# Mutating a Nanobody Against a WYL Domain-Containing Protein

The target is a WYL domain-containing protein from a Chloroflexota bacterium.

Target sequence: MPTIRSKADYEYCLLEILRDARGRVSRVQVYRDFERRYYSSVGGEERTGSSHGGTGPPKWQRGLDDAARRLIINRKVYAPDEDSLEIV

Starting nanobody, numbered sequentially along the chain: QVQLQESGGGLVQAGGSLRLSCAASGYTISGSTVGWYRQAPGKEREFVAAIDRDGDTDYADSVKGRFTISRDNAKNTVYLQMNSLKPEDTAVYYCAAIIGSGFSGLYWGQGTQVTVSS

Folding the sequences together gives this model.
Amino acid sequence: MPTIRSKADYEYCLLEILRDARGRVSRVQVYRDFERRYYSSVGGEERTGSSHGGTGPPKWQRGLDDAARRLIINRKVYAPDEDSLEIV
Amino acid sequence: QVQLQESGGGLVQAGGSLRLSCAASGYTISGSTVGWYRQAPGKEREFVAAIDRDGDTDYADSVKGRFTISRDNAKNTVYLQMNSLKPEDTAVYYCAAIIGSGFSGLYWGQGTQVTVSS
């Protein structure tokens, strides 16, 4: 199983989650589904905290959020509200 | 107050080049994902190019190899270098940015006209 660490990896994972969900998915549900499906493949660095000193939310959550924003700009995903996503 | 201001549009012959600018005020552009879109008369606004906060870029297939998006953080500005222009590139070009911690804060500029004559 390839290690998830690149921007393309996060975009792939996010699109798979949204494609399977058939509708609106909350940010919290995206994280839960990602963890269920992919956590065993997440690289060690991506499991550490995103804040200074390695605290705060894990880097893979930031990776998913940034992937979502790139995909919204690319019009492959849309945001019905501030904390929800849906595949186009 | 967040504002995006496009400039650099105009009339150019096919095969020519233009450089568009998107100057941001009211926030720091390096912390956002910024895109360029275009809209021709009677058509839907379509994606052209994007740059994320790490500098990674993406392009619509129709512009790959001809257009380059870039960012100058010191000037708080994103650019779109358009080379080998074609008449079908004629459109109003808009920049847009997603700002804030959520997903629906998409801000738009007012647009700049690009006209490519054959």

Every structure and binding effect described here is a computed estimate, and none has been tested in the laboratory.

## Step 1: serine 101 to alanine

The starting design served as the first reference. Its Ser101, in CDR3, used its backbone to hydrogen-bond with the target's Arg27 and Arg69. The mutation removed only the side chain's hydroxyl group.

The modelled interaction was essentially unchanged, so the reference stayed as it was. Ala101 kept both backbone hydrogen bonds. The hydroxyl probably contributed little, since the contacts at this position came from the backbone.

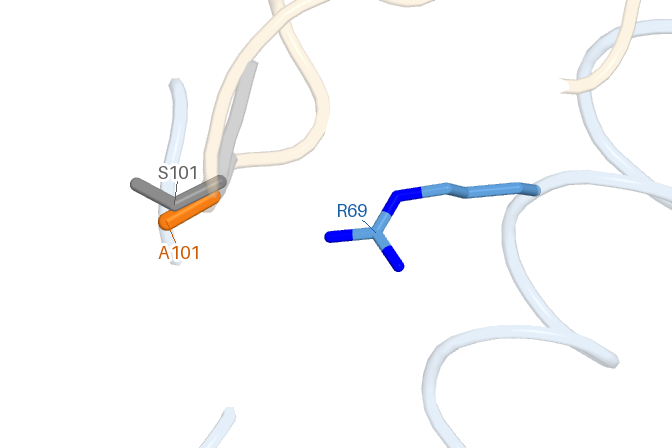
Serine 101 to alanine, beside the target's Arg69, with the old side chain in gray, the new one in orange and target residues in blue. Dashes in these pictures mark polar contacts in a single prediction; the text counts only contacts that most of the models share.

## Step 2: phenylalanine 103 to histidine

Phe103, also in CDR3, lay against a broad set of target residues: Arg27, Asp65, Ala68, Arg69, Ile72, Glu82, Asp83 and Leu85. Its backbone also hydrogen-bonded with Glu82. Histidine kept an aromatic ring, but a smaller and more polar one.

The variant was predicted to bind worse, and the reference was kept. The model gave no reliable placement for His103, so its contacts cannot be compared. A likely reason is that the smaller, polar ring was a poorer match for neighbors such as Ala68, Ile72 and Leu85.

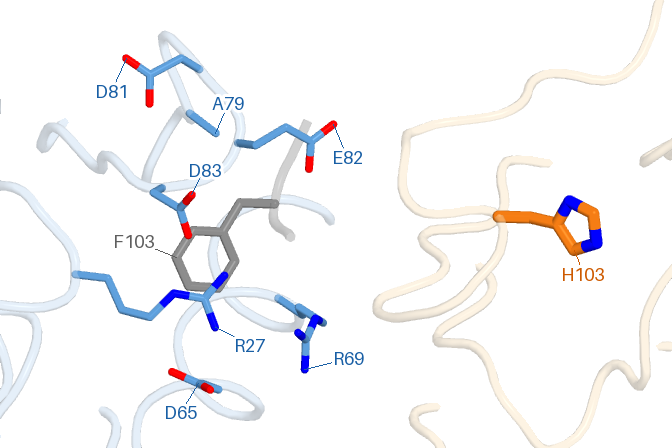
Phenylalanine 103 to histidine, laid onto the earlier design's pose, near the target's Arg27, Asp65, Arg69 and Glu82.

## Step 3: isoleucine 98 to leucine

Ile98 in CDR3 sat against the target's Arg69, Ile72 and Ile73. Leucine has the same number of carbons and is just as hydrophobic, but it branches at a different point.

This mutation was predicted to bind better and became the new reference. Leu98 touched the same three target residues, so the contacts do not explain the gain. The different branching may simply have fitted better.

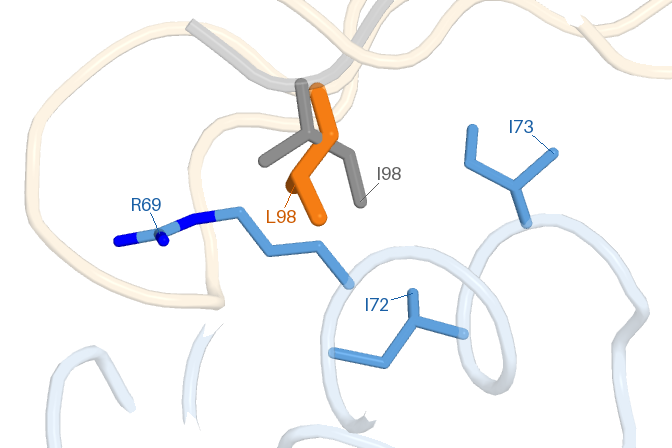
Isoleucine 98 to leucine, facing the target's Arg69, Ile72 and Ile73.

## Step 4: serine 104 to glycine

In the reference, the side chain of Ser104 in CDR3 rested against the target's Asp81. Glycine took that side chain away.

The predicted binding stayed about the same, and the reference did not change. Gly104 had a backbone hydrogen bond to the target's Glu82 in place of the contact with Asp81. The serine side chain was probably not contributing much here.

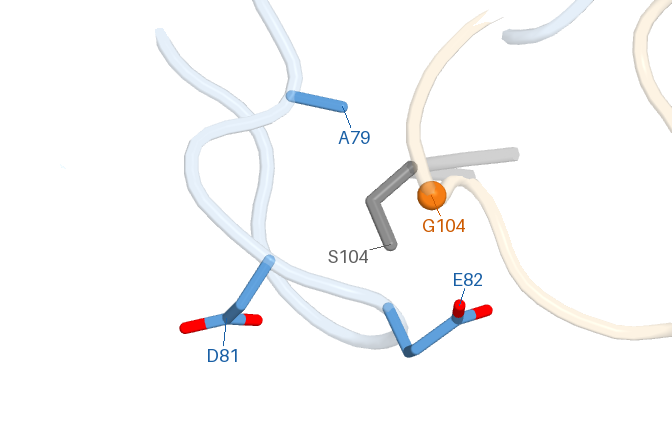
Serine 104 to glycine, near the target's Ala79, Asp81 and Glu82.

## Step 5: aspartate 52 to glutamine, aspartate 58 to serine, serine 104 to arginine

Three mutations were made together. In CDR2, Asp52 formed salt bridges with the target's Lys7 and Arg70, while Asp58 hydrogen-bonded with Asn74. In CDR3, Ser104 touched Asp81.

The modelled interaction got weaker, and the reference was retained. None of the three new residues was placed with confidence. Losing the negative charge at position 52, opposite two positive target residues, is a plausible cause, but this step cannot separate the three changes.

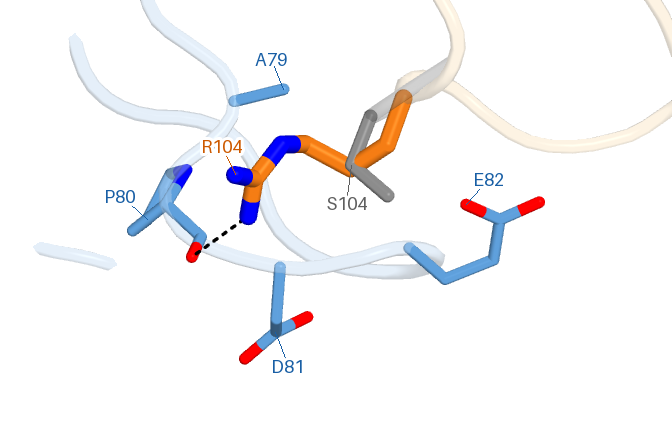
Serine 104 to arginine, near the target's Ala79, Pro80, Asp81 and Glu82.

## Step 6: glycine 102 to tyrosine

Gly102 in CDR3 made only slight contact with the target's Arg27, Arg69 and Glu82. Tyrosine put a large aromatic side chain where there had been none.

Predicted binding was worse, so the reference carried forward unchanged. The model did not settle on a trustworthy position for Tyr102. There was probably too little room for so large a side chain at this point in the loop.

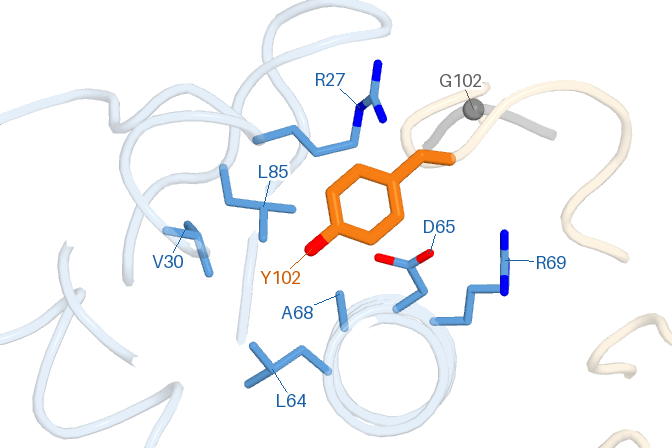
Glycine 102 to tyrosine, near the target's Arg27, Asp65, Ala68, Arg69 and Leu85.

## Step 7: aspartate 52 to glycine, arginine 53 to serine, leucine 98 to glycine

This step cut back three side chains. Asp52 held its salt bridges with the target's Lys7 and Arg70. Arg53 in CDR2 had one with Asp66, but also lay close to Arg62, which carries the same charge. Leu98 covered Arg69, Ile72 and Ile73.

The combination was predicted to bind far worse, and the reference stayed in place. No dependable interface was modelled for the new residues. Together the mutations removed two charged groups and a hydrophobic one, which fits a large loss, though their shares are unknown.

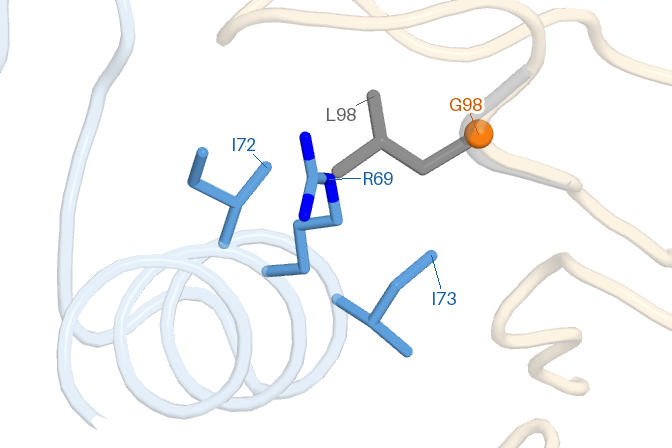
Leucine 98 to glycine, laid onto the earlier design's pose, at the target's Arg69, Ile72 and Ile73.

## Step 8: arginine 53 to lysine

Here Arg53 was changed alone. It paired with the target's Asp66 while sitting near the like-charged Arg62. Lysine kept the positive charge on a differently shaped side chain.

The modelled interaction got stronger, and this variant became the reference. Lys53 kept the salt bridge with Asp66, while the close approach to Arg62 was no longer seen. Less repulsion between positive charges is the likely reason.

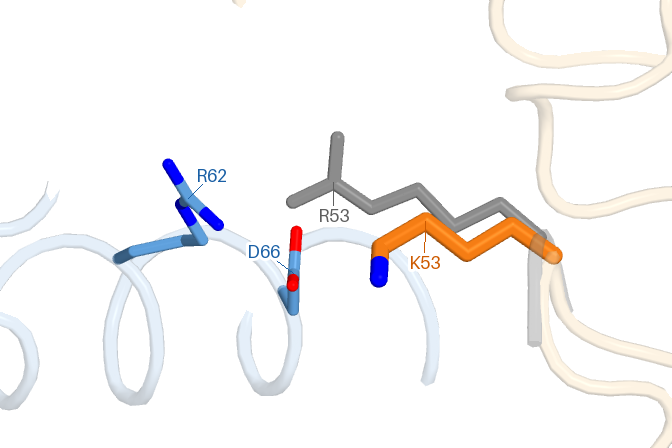
Arginine 53 to lysine, between the target's Arg62 and Asp66.

## Step 9: phenylalanine 103 to tyrosine

Phe103 still had its wide contact surface on the target and its backbone pairing with Glu82. Tyrosine kept the full ring and added a hydroxyl group.

The prediction hardly moved, and the reference was left alone. Tyr103 kept most of the earlier contacts and gained a hydrogen bond to the target's Asp65. The binder's Gly100 and Gly102 also gained backbone hydrogen bonds to Arg69. The contacts do not explain why these additions brought no predicted benefit.

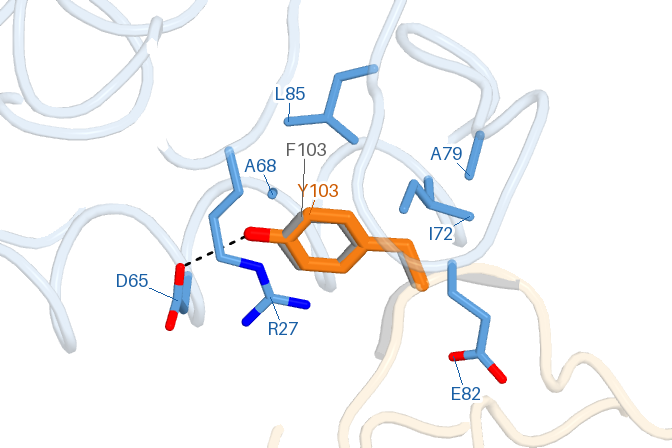
Phenylalanine 103 to tyrosine, among the target's Arg27, Asp65, Ala68, Ile72, Glu82 and Leu85.

## Step 10: threonine 33 to alanine, glycine 35 to phenylalanine, serine 104 to leucine

Thr33 in CDR1 sat against the target's Ile73, which Gly35 touched only lightly. Ser104 lay beside Asp81 and Glu82. The mutations shrank the first residue and enlarged the other two.

Binding was predicted to be far worse, so the reference was not replaced. None of the new residues had a confident position. One possible reason is that a hydrophobic leucine has little to offer two acidic neighbors, but any of the three changes could be responsible.

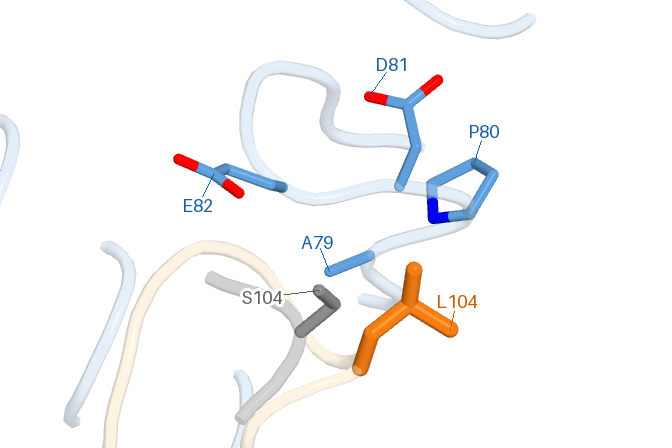
Serine 104 to leucine, laid onto the earlier design's pose, near the target's Ala79, Pro80, Asp81 and Glu82.

## Step 11: aspartate 52 to glutamine

This step tested position 52 by itself. Asp52 bridged to the target's Lys7 and Arg70 and also lay against Arg70. Glutamine is polar but has no charge.

The modelled interaction became far weaker, and the reference held. The complex was not modelled confidently with Gln52. Since a neutral side chain cannot form a salt bridge, the missing negative charge is the likely cause.

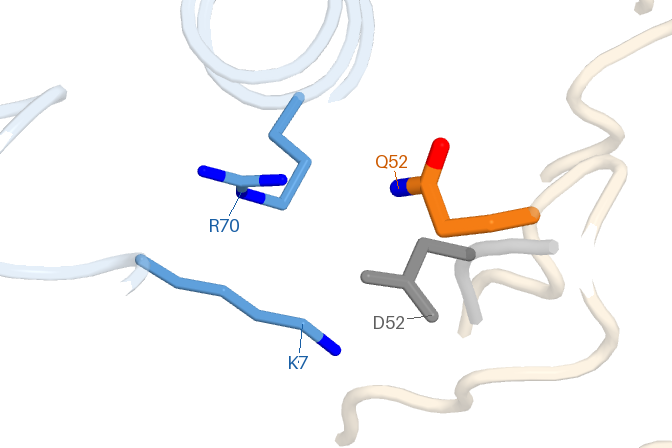
Aspartate 52 to glutamine, facing the target's Lys7 and Arg70.

## Step 12: phenylalanine 103 to isoleucine

Position 103 was changed again, this time from phenylalanine to a hydrophobic residue with no ring. Phe103 was still in contact with target residues from Arg27 to Leu85.

The variant was predicted to bind far worse and was not carried forward. The model offered no reliable pose for Ile103. Hydrophobic character alone was apparently not enough, probably because isoleucine is smaller and lacks the flat aromatic surface.

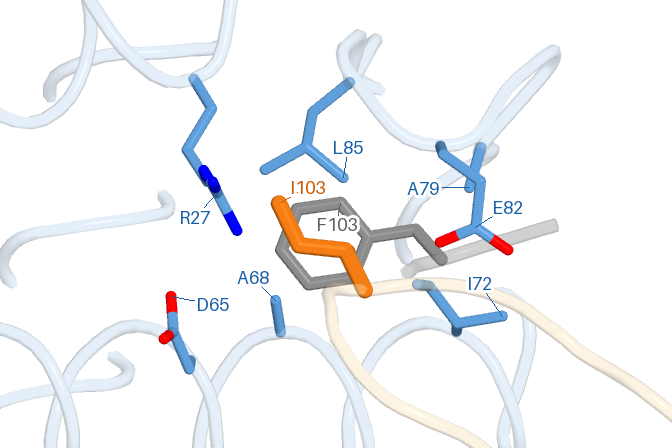
Phenylalanine 103 to isoleucine, among the target's Arg27, Asp65, Ala68, Ile72, Glu82 and Leu85.

## Step 13: phenylalanine 103 to tyrosine, leucine 106 to phenylalanine

The tyrosine from step 9 was now paired with a second CDR3 mutation. Leu106 only grazed the target's Ile73, and phenylalanine gave it a larger side chain.

Predicted binding was worse, and the reference remained. Tyr103 hydrogen-bonded with Asp65 as before, and Phe106 made fuller contact with Ile73, but Ser104 lost its contact with Asp81. Tyrosine 103 alone had made no difference to the same reference, so suspicion falls on Phe106. The contacts do not show why it would hurt.

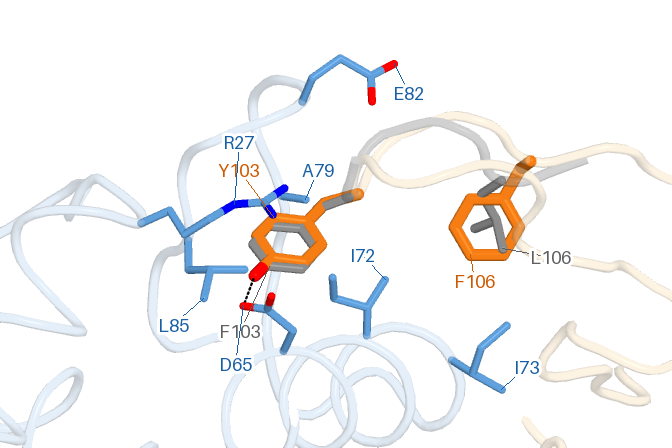
Phenylalanine 103 to tyrosine and leucine 106 to phenylalanine, near the target's Asp65, Ile72, Ile73 and Glu82.

## Step 14: threonine 33 to valine, phenylalanine 103 to tyrosine, glycine 105 to arginine

Thr33 rested on the target's Ile73, and Phe103 kept its broad contacts. Gly105 in CDR3 had no steady contact with the target.

The trio was predicted to bind far better and became the new reference. Val33 touched both Arg69 and Ile73. Tyr103 hydrogen-bonded with Asp65, and Arg105 formed a salt bridge with Glu82. Pairing opposite charges at Glu82 is a plausible source of the gain. Tyrosine 103 had been neutral alone, but the contributions of Val33 and Arg105 were not separated.

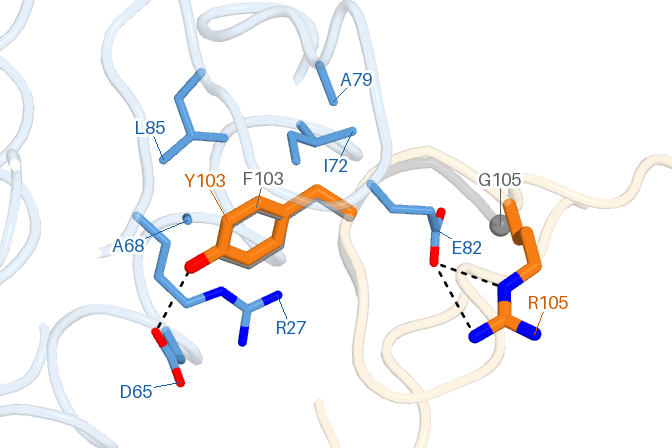
Phenylalanine 103 to tyrosine and glycine 105 to arginine, near the target's Arg27, Asp65, Ile72 and Glu82.

## Step 15: aspartate 56 to tryptophan, serine 104 to glycine

Asp56 in CDR2 formed a salt bridge with the target's Lys7. Ser104 now touched Asp81 and had several hydrogen bonds to Glu82. One mutation gave up a charge for a large aromatic ring, and the other removed a side chain.

The modelled interaction got stronger, and the pair entered the reference. Trp56 spread over Lys7, Arg70 and Ile73, while Gly104 kept only a light touch on Glu82. Some backbone hydrogen bonds from Gly100 and Ser101 disappeared. The broad tryptophan contact may have outweighed these losses, although the two mutations were not tested apart.

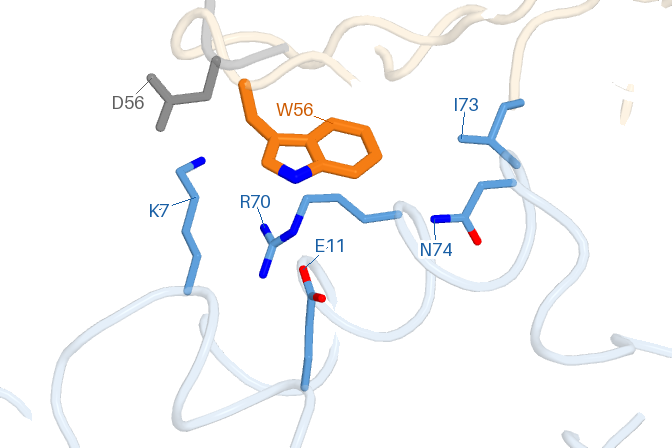
Aspartate 56 to tryptophan, near the target's Lys7, Glu11, Arg70, Ile73 and Asn74.

## Step 16: tryptophan 56 to aspartate, tyrosine 103 to phenylalanine

Both mutations restored residues from the starting design. Trp56 covered the target's Lys7, Arg70 and Ile73, and Tyr103 lay against a wide surface that included Asp65, Ile72 and Leu85.

The double mutant was predicted to bind worse, leaving the reference unchanged. Asp56 regained its salt bridge with Lys7, but Asp52 lost its bridge to Arg70 and Arg105 lost its bridge to Glu82. Phenylalanine and tyrosine had been equivalent at 103 in an earlier reference, so the loss of tryptophan's broad contact is the likelier cause, though not a proven one.

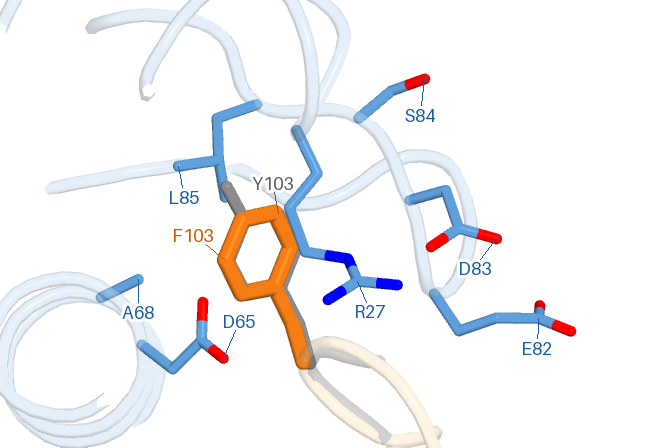
Tyrosine 103 to phenylalanine, among the target's Arg27, Asp65, Ala68, Glu82 and Leu85.

## Step 17: glycine 104 to asparagine, leucine 106 to lysine

Gly104 lightly touched the target's Glu82, and Leu106 did the same with Ile73. The mutations added a polar side chain at one position and a positive charge at the other.

Predicted binding fell sharply, and the reference was kept. Neither new residue was placed with confidence. A charged lysine may suit the hydrophobic Ile73 poorly, but the effect cannot be assigned to either mutation.

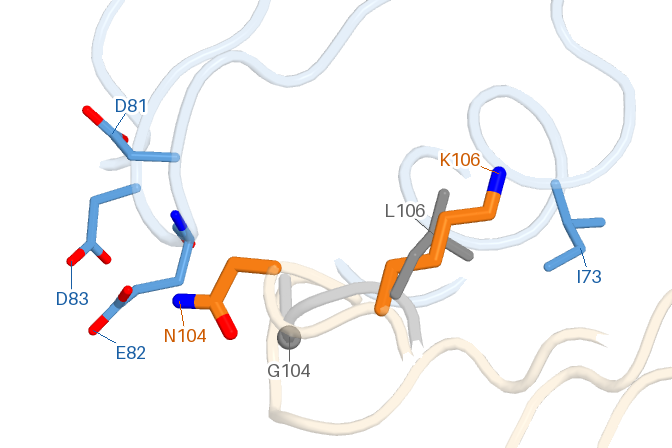
Glycine 104 to asparagine and leucine 106 to lysine, laid onto the earlier design's pose, near the target's Ile73, Asp81, Glu82 and Asp83.

## Step 18: leucine 106 to glutamine

Leu106, with its slight contact to the target's Ile73, was changed alone. Glutamine is polar but uncharged.

The prediction was about level with the reference, which was not replaced. Gln106 still brushed Ile73. Elsewhere, the binder's Ala50 lost its contact with Ile73, and Asp54 came near the like-charged Asp66. With so little contact at position 106, its polarity probably mattered little.

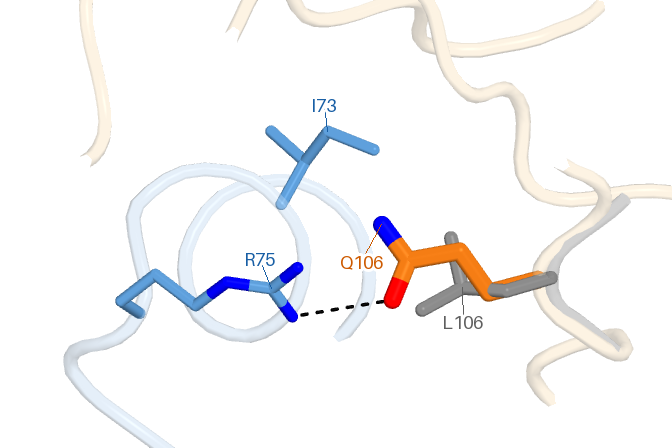
Leucine 106 to glutamine, near the target's Ile73 and Arg75.

## The best design

The best design was the reference set in step 15. It carries valine 33, lysine 53, tryptophan 56, leucine 98, tyrosine 103, glycine 104 and arginine 105, and is predicted to bind far better than the starting nanobody.

Final nanobody sequence: QVQLQESGGGLVQAGGSLRLSCAASGYTISGSVVGWYRQAPGKEREFVAAIDKDGWTDYADSVKGRFTISRDNAKNTVYLQMNSLKPEDTAVYYCAALIGSGYGRLYWGQGTQVTVSS

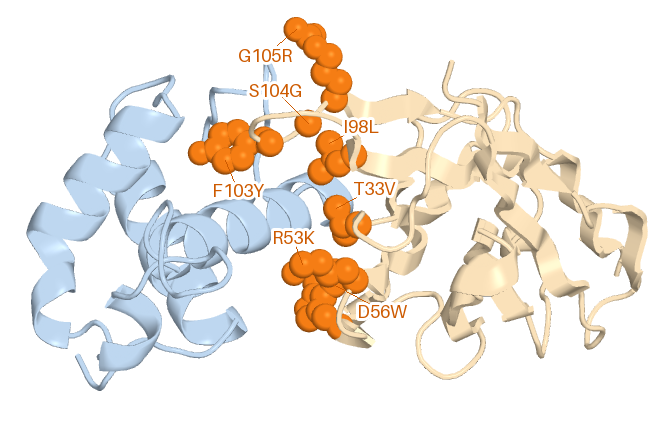
The whole final complex, with the target in pale blue, the binder in pale orange and the side chains that differ from the start as orange spheres.

## What this target wants from a binder

The predictions favor matching the target's charges in CDR2. Position 52 needs a negative side chain facing Lys7 and Arg70: every replacement tried there did worse, including glutamine alone. Position 53 favors lysine, which pairs with Asp66 without crowding Arg62. At position 56, tryptophan looks better than aspartate, though both comparisons included a second mutation.

In CDR3, position 103 needs a large aromatic ring. Phenylalanine and tyrosine were equivalent when compared directly, while histidine and isoleucine were worse. Position 98 favors leucine against Ile72 and Ile73. Arginine 105, opposite Glu82, and valine 33 in CDR1, beside Ile73, arrived together in a much improved design, so their separate values remain open.

Other positions mainly call for restraint. Glycine 102 should stay small. Position 104 accepted serine or glycine equally in a direct test, and larger residues appeared only in combinations that did worse. Position 106 tolerated leucine or glutamine, while phenylalanine and lysine there came with losses in paired tests. The things to avoid are removing the charge at 52, shrinking the ring at 103 and adding bulk at 102.